Designing a minibinder against a Corynebacterium BFN domain-containing protein

A tryptophan on a strand of the target offers a broad ring to lean on and a ring NH that can donate a hydrogen bond. The target is a BFN domain-containing protein from Corynebacterium, possibly just one domain of it, and the binder is a 66-residue, three-helix miniprotein. All structures and binding effects here are computed, and only experiments could confirm them.

Target sequence: MALAHLAGVYPLGPEEYLCAVLVVEGTSRCLPVWLPPVEGARLVARAAGWHPNRPHATDALVELAQAVAVGPESVEFASYHEGVFACALSFRDGTSVEMRPCDALTVALELDLMLEVDESVVSTASLWLSPEDAAQLFDLELADDRLDVEVAAPQGDDEFEQLMRNLGIDEDDLGGGDVNGVTDEP

Starting binder: QKLSRNERFYRLIEIELRQRGIDLDDPGDFPKIVRFLKEIFNTSNPKLIARILKELYKDHKKEKRQ

Backbone model:
Amino acid sequence: MALAHLAGVYPLGPEEYLCAVLVVEGTSRCLPVWLPPVEGARLVARAAGWHPNRPHATDALVELAQAVAVGPESVEFASYHEGVFACALSFRDGTSVEMRPCDALTVALELDLMLEVDESVVSTASLWLSPEDAAQLFDLELADDRLDVEVAAPQGDDEFEQLMRNLGIDEDDLGGGDVNGVTDEP
Amino acid sequence: QKLSRNERFYRLIEIELRQRGIDLDDPGDFPKIVRFLKEIFNTSNPKLIARILKELYKDHKKEKRQ
């Protein structure tokens, strides 16, 4: 499981569709979680401190989760398939309850629960954002994680020089080190 | 430097498609794009899907000219 946080709910979609953006902790990766208009607007309002005068079904869900003796622990983004996330509320005894992403995010917000993302969801569904894209799309500054990935072989002298500069290596420092080697491993 | 709401939407969708291996320049990928949009934007509104597709390809053509 990887940890994530809800960076925001962005009113980007046509017809009032909203995008909840989860940031995978310590990375330049995010999960865009598209929400239908009513549920997305409700999540935005709750994030701003609004609560209904009378409980909505999700408020009852929050109360039921707190009434379980073991108590809620986290919300999980457990799987992804072709645009659809499967989420669950996890309890301290290992019990889990499946729910829609919009409901899971509401419960996590109301109960201040950790957001966890299955490693398979990170690998298949997360987007890598450049610093420019993160800023322009979401006004976010993400952690730089490009140096934690195995370096691909450069495709020419210009790419090689850029790679060495990104690693903080000057051409004068390349005498005899292994740093600039192309590996046979993909 | 600031993108409008609409520009942010289509840029995000293009990033989502590209990073999932869906190529807007490949006509064979058109069904994959339709499925992706239908899954994230509730298929009960087919006019919405059609509008998104029209604008997505229009914006893509505009970017290629640059």
């Amino acid at each position: 499981m990887a940890l994530a946080h809800l960076a925001g709910v962005y009113p980007l979609g046509p017809e009032e569709y909203l995008c909840a953006v989860l940031v995978v902790e310590g990375t330049s990766r995010c999960l865009p979680v598209w929400l239908p208009p009513v549920e997305g607007a409700r999540l935005v309002a709750r994030a701003a401190g609004w609560h209904p005068n009378r409980p909505h079904a999700t408020d009852a869900l929050v109360e039921l989760a707190q009434a379980v003796a073991v108590g809620p622990e986290s919300v999980e983004f457990a799987s992804y398939h072709e645009g659809v996330f499967a989420c669950a509320l996890s309890f301290r005894d290992g019990t889990s309850v499946e729910m829609r992403p919009c409901d899971a995010l509401t419960v996590a917000l109301e109960l201040d629960l950790m957001l966890e993302v299955d490693e398979s969801v990170v690998s298949t569904a997360s987007l890598w954002l450049s610093p420019e894209d993160a800023a322009q799309l979401f006004d976010l500054e993400l952690a730089d994680d490009r140096l934690d990935v195995e370096v691909a072989a450069p495709q020419g002298d210009d790419e090689f020089e850029q790679l060495m500069r990104n690693l903080g290596i000057d051409e004068d420092d390349l005498g005899g080190g292994d740093v600039n080697g192309v590996t046979d491993e993909p | 430097q600031k993108l409008s709401r609409n520009e942010r939407f289509y840029r995000l969708i293009e990033i989502e498609l590209r990073q999932r291996g869906i190529d807007l320049d490949d006509p064979g990928d058109f069904p994959k794009i339709v499925r992706f949009l239908k899954e994230i934007f509730n298929t009960s509104n087919p006019k919405l899907i059609a509008r998104i597709l029209k604008e997505l390809y229009k914006d893509h053509k505009k970017e290629k000219r640059q």

The binder's first helix runs across that tryptophan, Trp34, reaching the target's Leu12 and Leu137 at one end and Tyr80 and Leu127 at the other. Its second helix meets target Tyr17 and Val84, and its third touches Pro14. Each variant is compared with the parent sequence, the best design so far. Mutations always belong to the binder, and the partners they touch belong to the target.

What happens with Phe9Ile and Ile15Val? Predicted affinity falls sharply. Phe9 lies against target Leu12, Gly13, Pro14 and Trp34, whereas isoleucine misses Pro14, and Val15 only grazes Leu127 and Leu129. The binder shifts and its Arg11 loses a salt bridge to Asp133. Both smaller side chains probably leave hydrophobic surface uncovered.

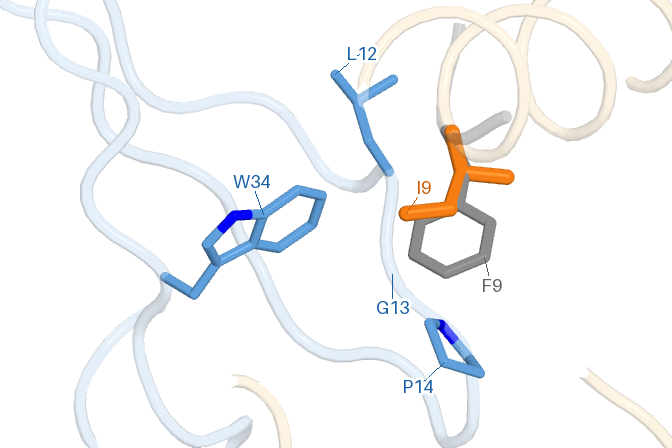
Phe9Ile near target Leu12, Gly13, Pro14 and Trp34, with the old side chain gray, the new one orange and target residues blue. Dashes in these pictures mark polar contacts in a single prediction; the text counts only contacts that most of the models share.

How does Ile15Leu with Glu16Gln compare? Predicted affinity is essentially unchanged, so the parent stays. Leu15 keeps Leu127 and trades Leu129 for Asp133. Gln16, like the glutamate, rests on Pro32 and Leu127 and hydrogen-bonds to Trp34, suggesting that this bond needs an acceptor but not a charge.

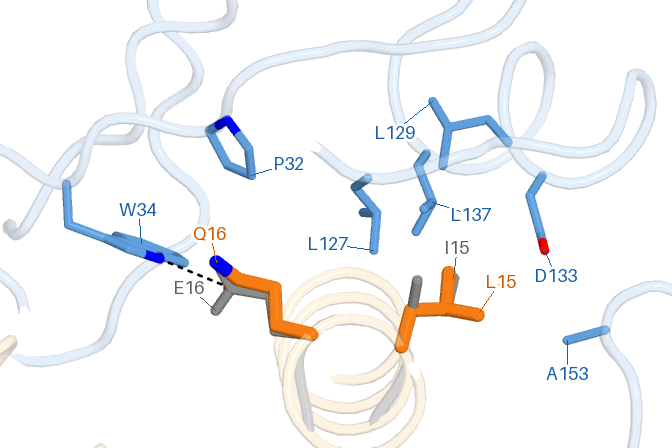
Ile15Leu and Glu16Gln with target Pro32, Trp34, Leu127, Leu129 and Asp133.

What about Arg20Gln with Asn42Glu? Predicted affinity rises, and this variant becomes the parent. Arg20 hydrogen-bonds to Tyr80 and the Ala125 backbone; the shorter glutamine stays against Tyr80 and bonds to the Thr124 backbone. Binder Gln19 also finds the Ser123 backbone and Ser126. Asn42 only brushes Tyr17, and Glu42 has no lasting partner. A better fit along the target's backbone is plausible, but neither mutation is tested alone.

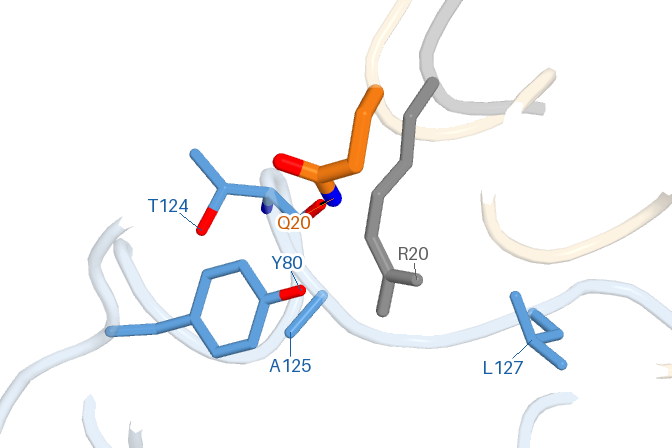
Arg20Gln beside target Tyr80, Thr124, Ala125 and Leu127.

What follows from Arg8Lys, Phe9Lys, Glu16Gln and Gln19Lys? The calculation strongly disfavors them, and it cannot place the binder reliably. In the parent, Arg8 lies on target Leu12 and Leu137 and hydrogen-bonds to the Leu137 backbone. Lysine may not reproduce that, and a charge replacing Phe9 would face a nonpolar patch. The individual costs are unknown.

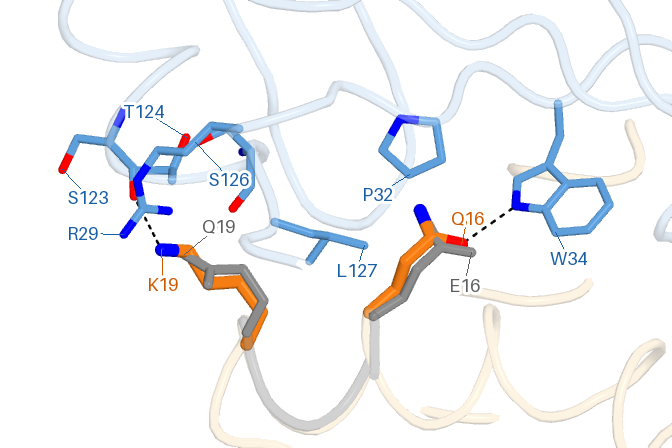
Gln19Lys and Glu16Gln with target Arg29, Pro32, Trp34, Ser123 and Leu127.

How do Phe9Val and Ile40Leu fare? Predicted affinity drops steeply. Leu40 keeps the isoleucine's contacts with Trp34 and Gly83, but Val9 no longer reaches Trp34. Binder Ile13 also leaves that ring, and Arg8 loses its backbone hydrogen bond. As with isoleucine, a smaller residue at position 9 seems unable to span the patch that phenylalanine covers.

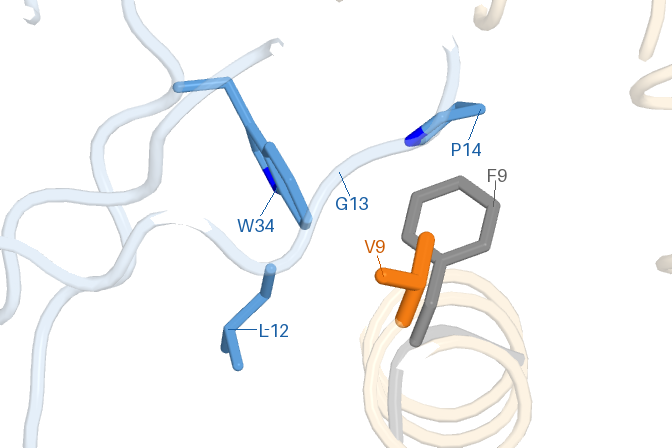
Phe9Val facing target Leu12, Gly13, Pro14 and Trp34.

What comes of Leu3Asn, Arg11Tyr, Gln20His and Phe41Tyr? They are heavily disfavored by the calculation, with no dependable binding arrangement. The parent uses these positions to touch Gln136, pair with Asp133, bond to Thr124 and nestle among Pro14, Tyr17 and Trp34, respectively. A hydroxyl at position 41 might suit those rings poorly, but the cause is unresolved.

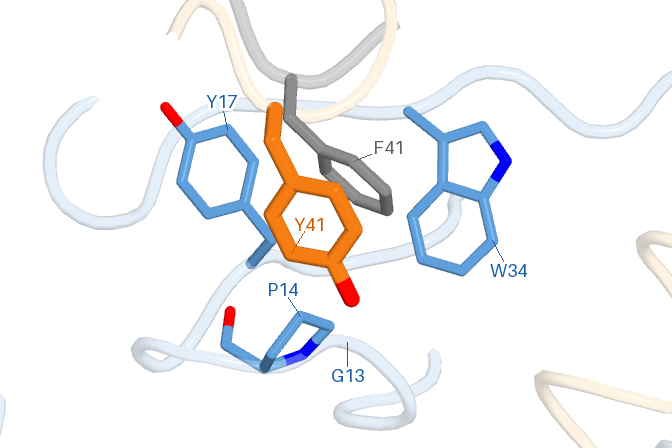
Phe41Tyr, overlaid on the parent's pose, with target Gly13, Pro14, Tyr17 and Trp34.

What if Arg5Asn, Ile13Leu, Glu16Gln and Gln19Lys come together? Predicted affinity falls. Asn5 lacks the arginine's hydrogen bonds to the Pro11 and Gly13 backbone, and Leu13 loses touch with Trp34. Gln16 keeps its bond to Trp34. Lys19 bonds to the Ser123 and Ser126 backbone but sits near Arg29, where like charges may repel.

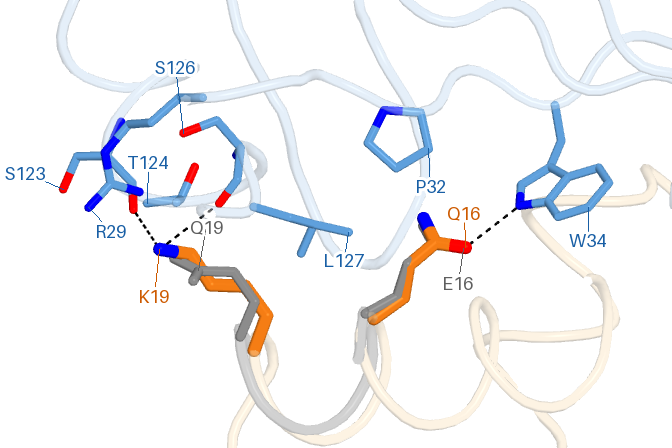
Gln19Lys and Glu16Gln among target Arg29, Trp34, Ser123, Ser126 and Leu127.

Where do Leu3Gln, Arg8Phe, Ile13Lys and Phe36Thr lead? Predicted affinity plunges, and the binder's placement is uncertain. Phenylalanine cannot donate Arg8's side-chain hydrogen bonds, lysine puts a charge where Ile13 meets Trp34, and threonine removes the ring lying on Glu82 and Gly83. Any of these could contribute.

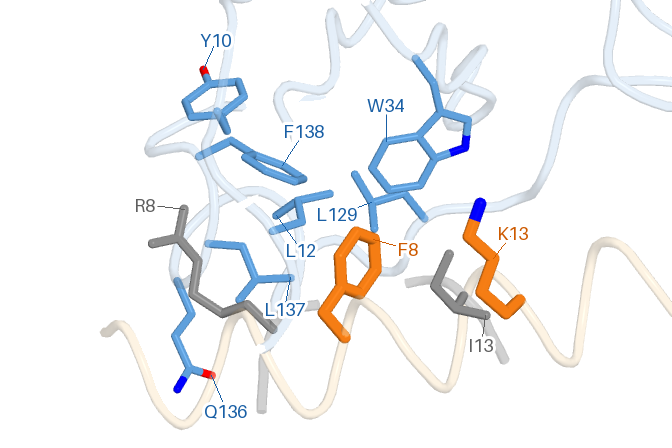
Arg8Phe and Ile13Lys near target Leu12, Trp34, Leu137 and Phe138.

What is the effect of Arg5Phe, Arg8Asp, Phe36Leu and Phe41Met? The calculation disfavors this set by a wide margin and yields no trustworthy complex. Both arginines that bond to the target's backbone are gone, along with two rings on the second helix. A short, negative aspartate seems ill suited to target Leu12 and Leu137, though its share cannot be separated.

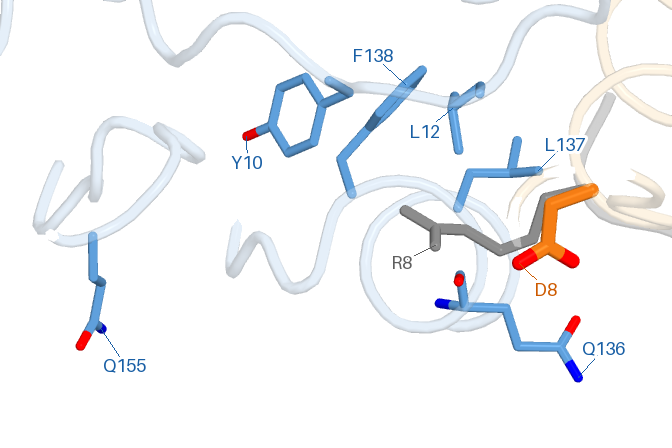
Arg8Asp near target Tyr10, Leu12, Gln136, Leu137 and Phe138.

And Glu16Leu with Phe41Val? Predicted affinity is far lower, with no settled docking position. Leucine cannot accept the hydrogen bond from Trp34, and valine has much less surface than Phe41 to offer Pro14, Tyr17 and Trp34. The pair probably weakens the hold on the tryptophan from two directions.

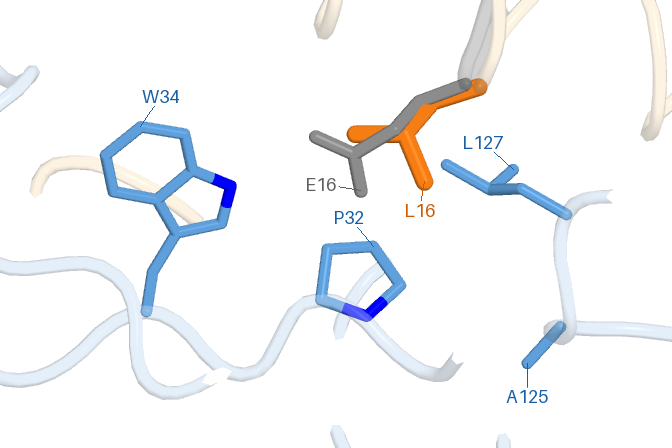
Glu16Leu, overlaid on the parent's pose, with target Pro32, Trp34, Ala125 and Leu127.

How does the calculation treat Arg11Leu, Glu16Trp, Arg35His and Glu39Met? It strongly disfavors them. Leu11 keeps Leu137 but loses the arginine's polar links to Asp133 and Gln136. Trp16 touches only Leu127, giving up Pro32 and the bond to Trp34. His35 drops a salt bridge to Glu82, and Met39 leaves Val84. The lost polar pairings are a likely cost.

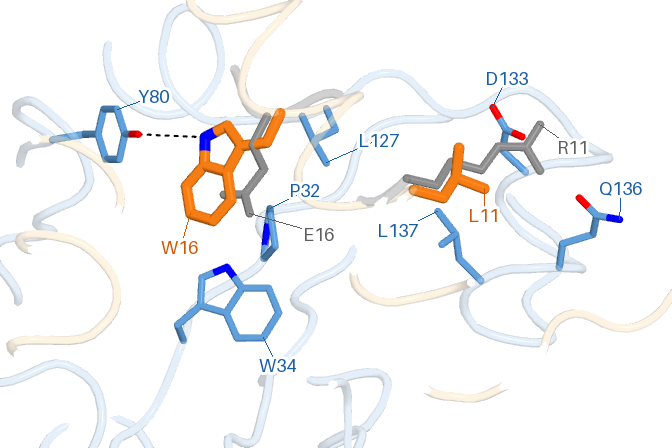
Glu16Trp and Arg11Leu with target Pro32, Trp34, Leu127, Asp133 and Leu137.

What do Leu3Ile and Arg5Lys do? Predicted affinity holds level, and the parent is retained. Ile3 rests on Gln136 as leucine does. Lys5 loses the hydrogen bond to Gly13 but keeps the one to the Pro11 backbone and still lies on target Leu12, so another long, positive donor appears sufficient.

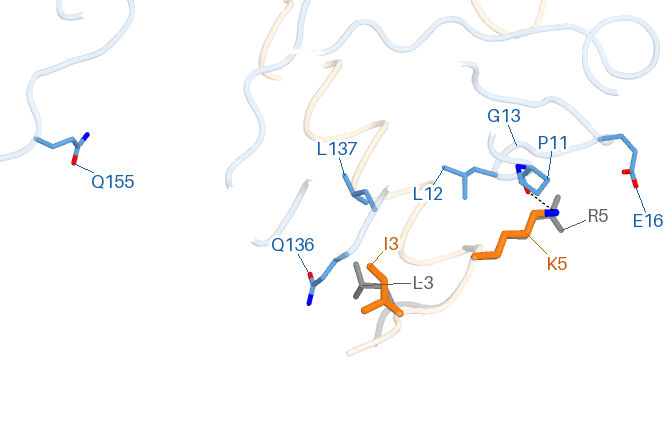
Arg5Lys and Leu3Ile near target Pro11, Leu12, Gly13 and Gln136.

What results from Asn6Asp, Arg11Tyr, Ile15Leu and Phe36Tyr? The calculation favors this variant, and all four mutations enter the parent sequence. Tyr11 replaces the salt bridge to Asp133 with a hydrogen bond and lies against both Asp133 and Leu137, though the bond to Gln136 goes. Leu15 and Tyr36 keep their predecessors' contacts, and position 6 has no stable partner before or after. Tyrosine may suit this mixed polar and nonpolar spot, but Arg11Tyr also appears in a strongly disfavored variant, so the credit stays with the group.

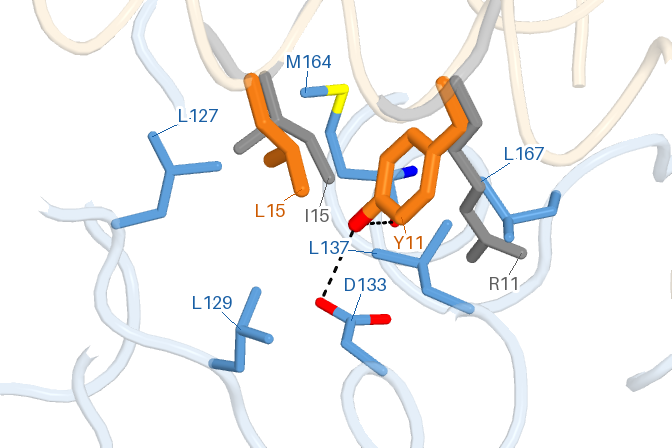
Arg11Tyr and Ile15Leu with target Leu127, Leu129, Asp133 and Leu137.

What happens with Arg8Trp, Gln20Thr, Lys64Tyr and Arg65Lys? Predicted affinity falls a long way. Trp8 spreads over Asp133, Gln136, Leu137 and Leu140, but loses target Leu12 and the backbone hydrogen bond, and the binder moves. Thr20 reaches neither Tyr80 nor Thr124, while positions 64 and 65 remain off the interface. The added bulk apparently cannot replace specific hydrogen bonds.

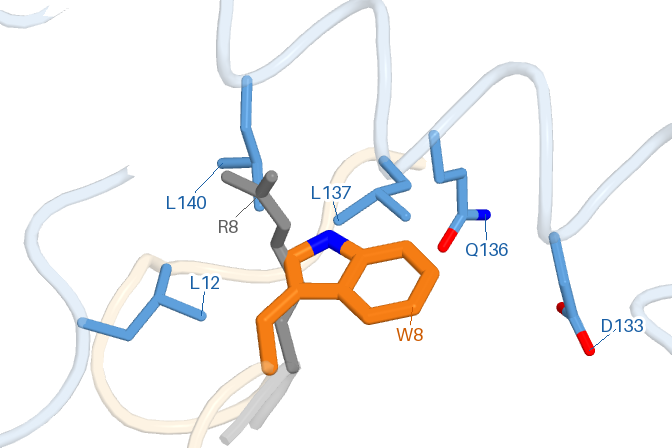
Arg8Trp with target Leu12, Asp133, Gln136, Leu137 and Leu140.

How about Leu3Thr, Arg5Met, Glu16Trp and Tyr36His? These are disfavored by the calculation. Trp16 fits among Pro32, Trp34, Tyr80, Phe85 and Leu127 and bonds to the Ala125 backbone, but not to Trp34. The binder shifts, Thr3 leaves Gln136, Met5 lacks the arginine's backbone bonds, and His36 loses Gly83. Those losses may outweigh the new packing.

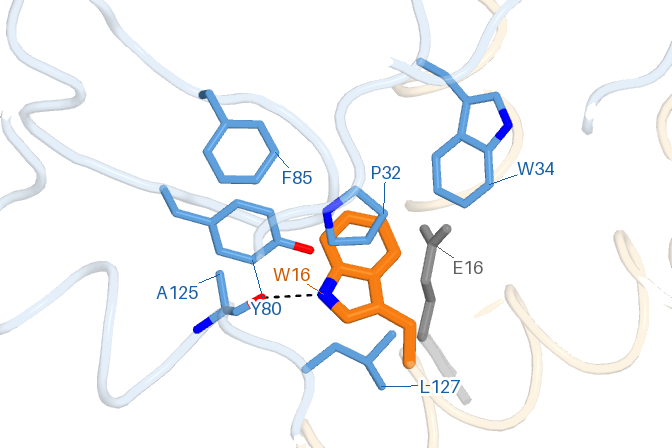
Glu16Trp among target Pro32, Trp34, Tyr80, Phe85, Ala125 and Leu127.

What does Arg5Asn do alongside Gln19Glu? Predicted affinity declines. Asn5 bonds to Gly13 but not Pro11. Glu19 keeps Ser126 and Leu127 but loses Ala125 and the bond to the Ser123 backbone, plausibly because glutamate lacks the amide NH donor. The binder also slides, taking its Gln20 away from Tyr80 and Thr124.

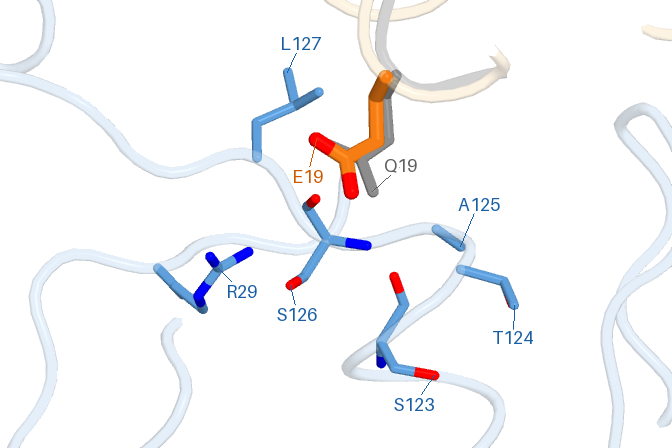
Gln19Glu near target Arg29, Ser123, Thr124, Ala125, Ser126 and Leu127.

How do Gln1Arg, Ser4Asp, Arg8Tyr and Phe41Tyr turn out? Predicted affinity drops markedly, and the modelled complex is unreliable. In the parent, Gln1 bonds to Gln136 through its backbone and Ser4 has no regular partner. That makes the changes at Arg8, against Leu137, and Phe41, against Tyr17 and Trp34, the likelier causes.

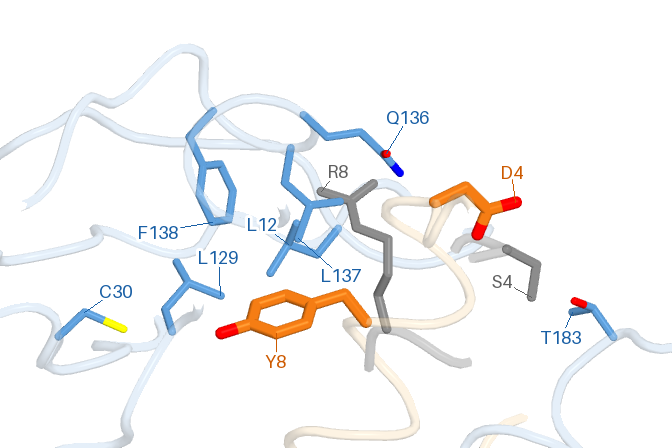
Arg8Tyr and Ser4Asp with target Leu12, Gln136, Leu137 and Phe138.

What about Leu12Val with Glu16Gln? The calculation is indifferent, so the parent stands. Binder Val12 keeps Trp34 and Phe138 and adds Pro32 and Leu137. Gln16 preserves the bond to Trp34 and adds one to the Pro32 backbone. These extra contacts bring no clear predicted gain.

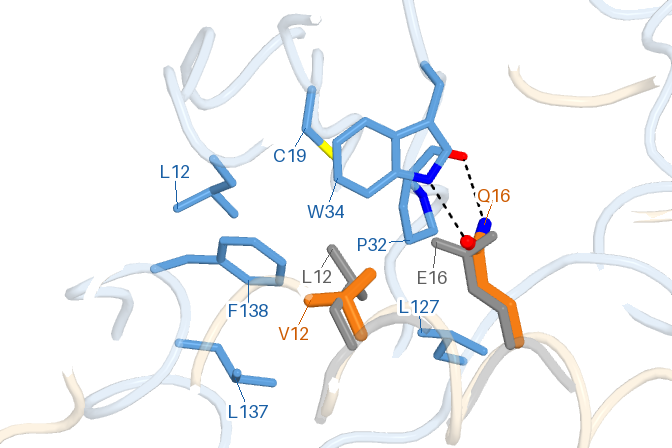
Leu12Val and Glu16Gln with target Pro32, Trp34, Leu127, Leu137 and Phe138.

The best design overall carries Asn6Asp, Arg11Tyr, Ile15Leu, Arg20Gln, Phe36Tyr and Asn42Glu. Its predicted affinity exceeds that of the starting binder, and its interface is modelled with confidence.

Final binder: QKLSRDERFYYLIELELRQQGIDLDDPGDFPKIVRYLKEIFETSNPKLIARILKELYKDHKKEKRQ

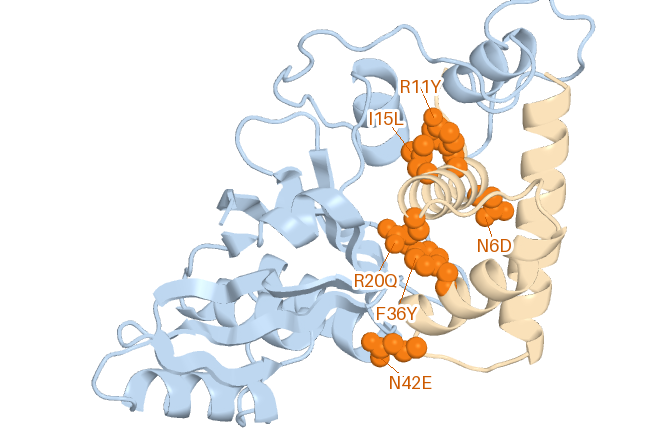
The whole final complex, with the target pale blue, the binder pale orange and side chains that differ from the start as orange spheres.

What does this target want from a binder? The predictions favor a hydrophobic cluster around target Trp34, made of binder Phe9, leucine or valine at 12, Ile13, Ile40 and Phe41. Position 16 does best with glutamate or glutamine, which can accept the tryptophan's hydrogen bond, and position 15 with leucine or isoleucine against Leu127.

Around that core, they favor hydrogen bonds to the target's backbone, from arginine or lysine at 5, arginine at 8 and glutamine at 19 and 20. Tyrosine or arginine at 11 can engage Asp133, and tyrosine or phenylalanine at 36 covers Glu82 and Gly83.

The calculation argues against replacing Arg8, Phe9 or Phe41, putting leucine or tryptophan at 16, placing either charge at 19, and using a short or nonpolar side chain at 5. Because every variant combines mutations, these preferences are patterns across variants, and no single residue's effect is isolated.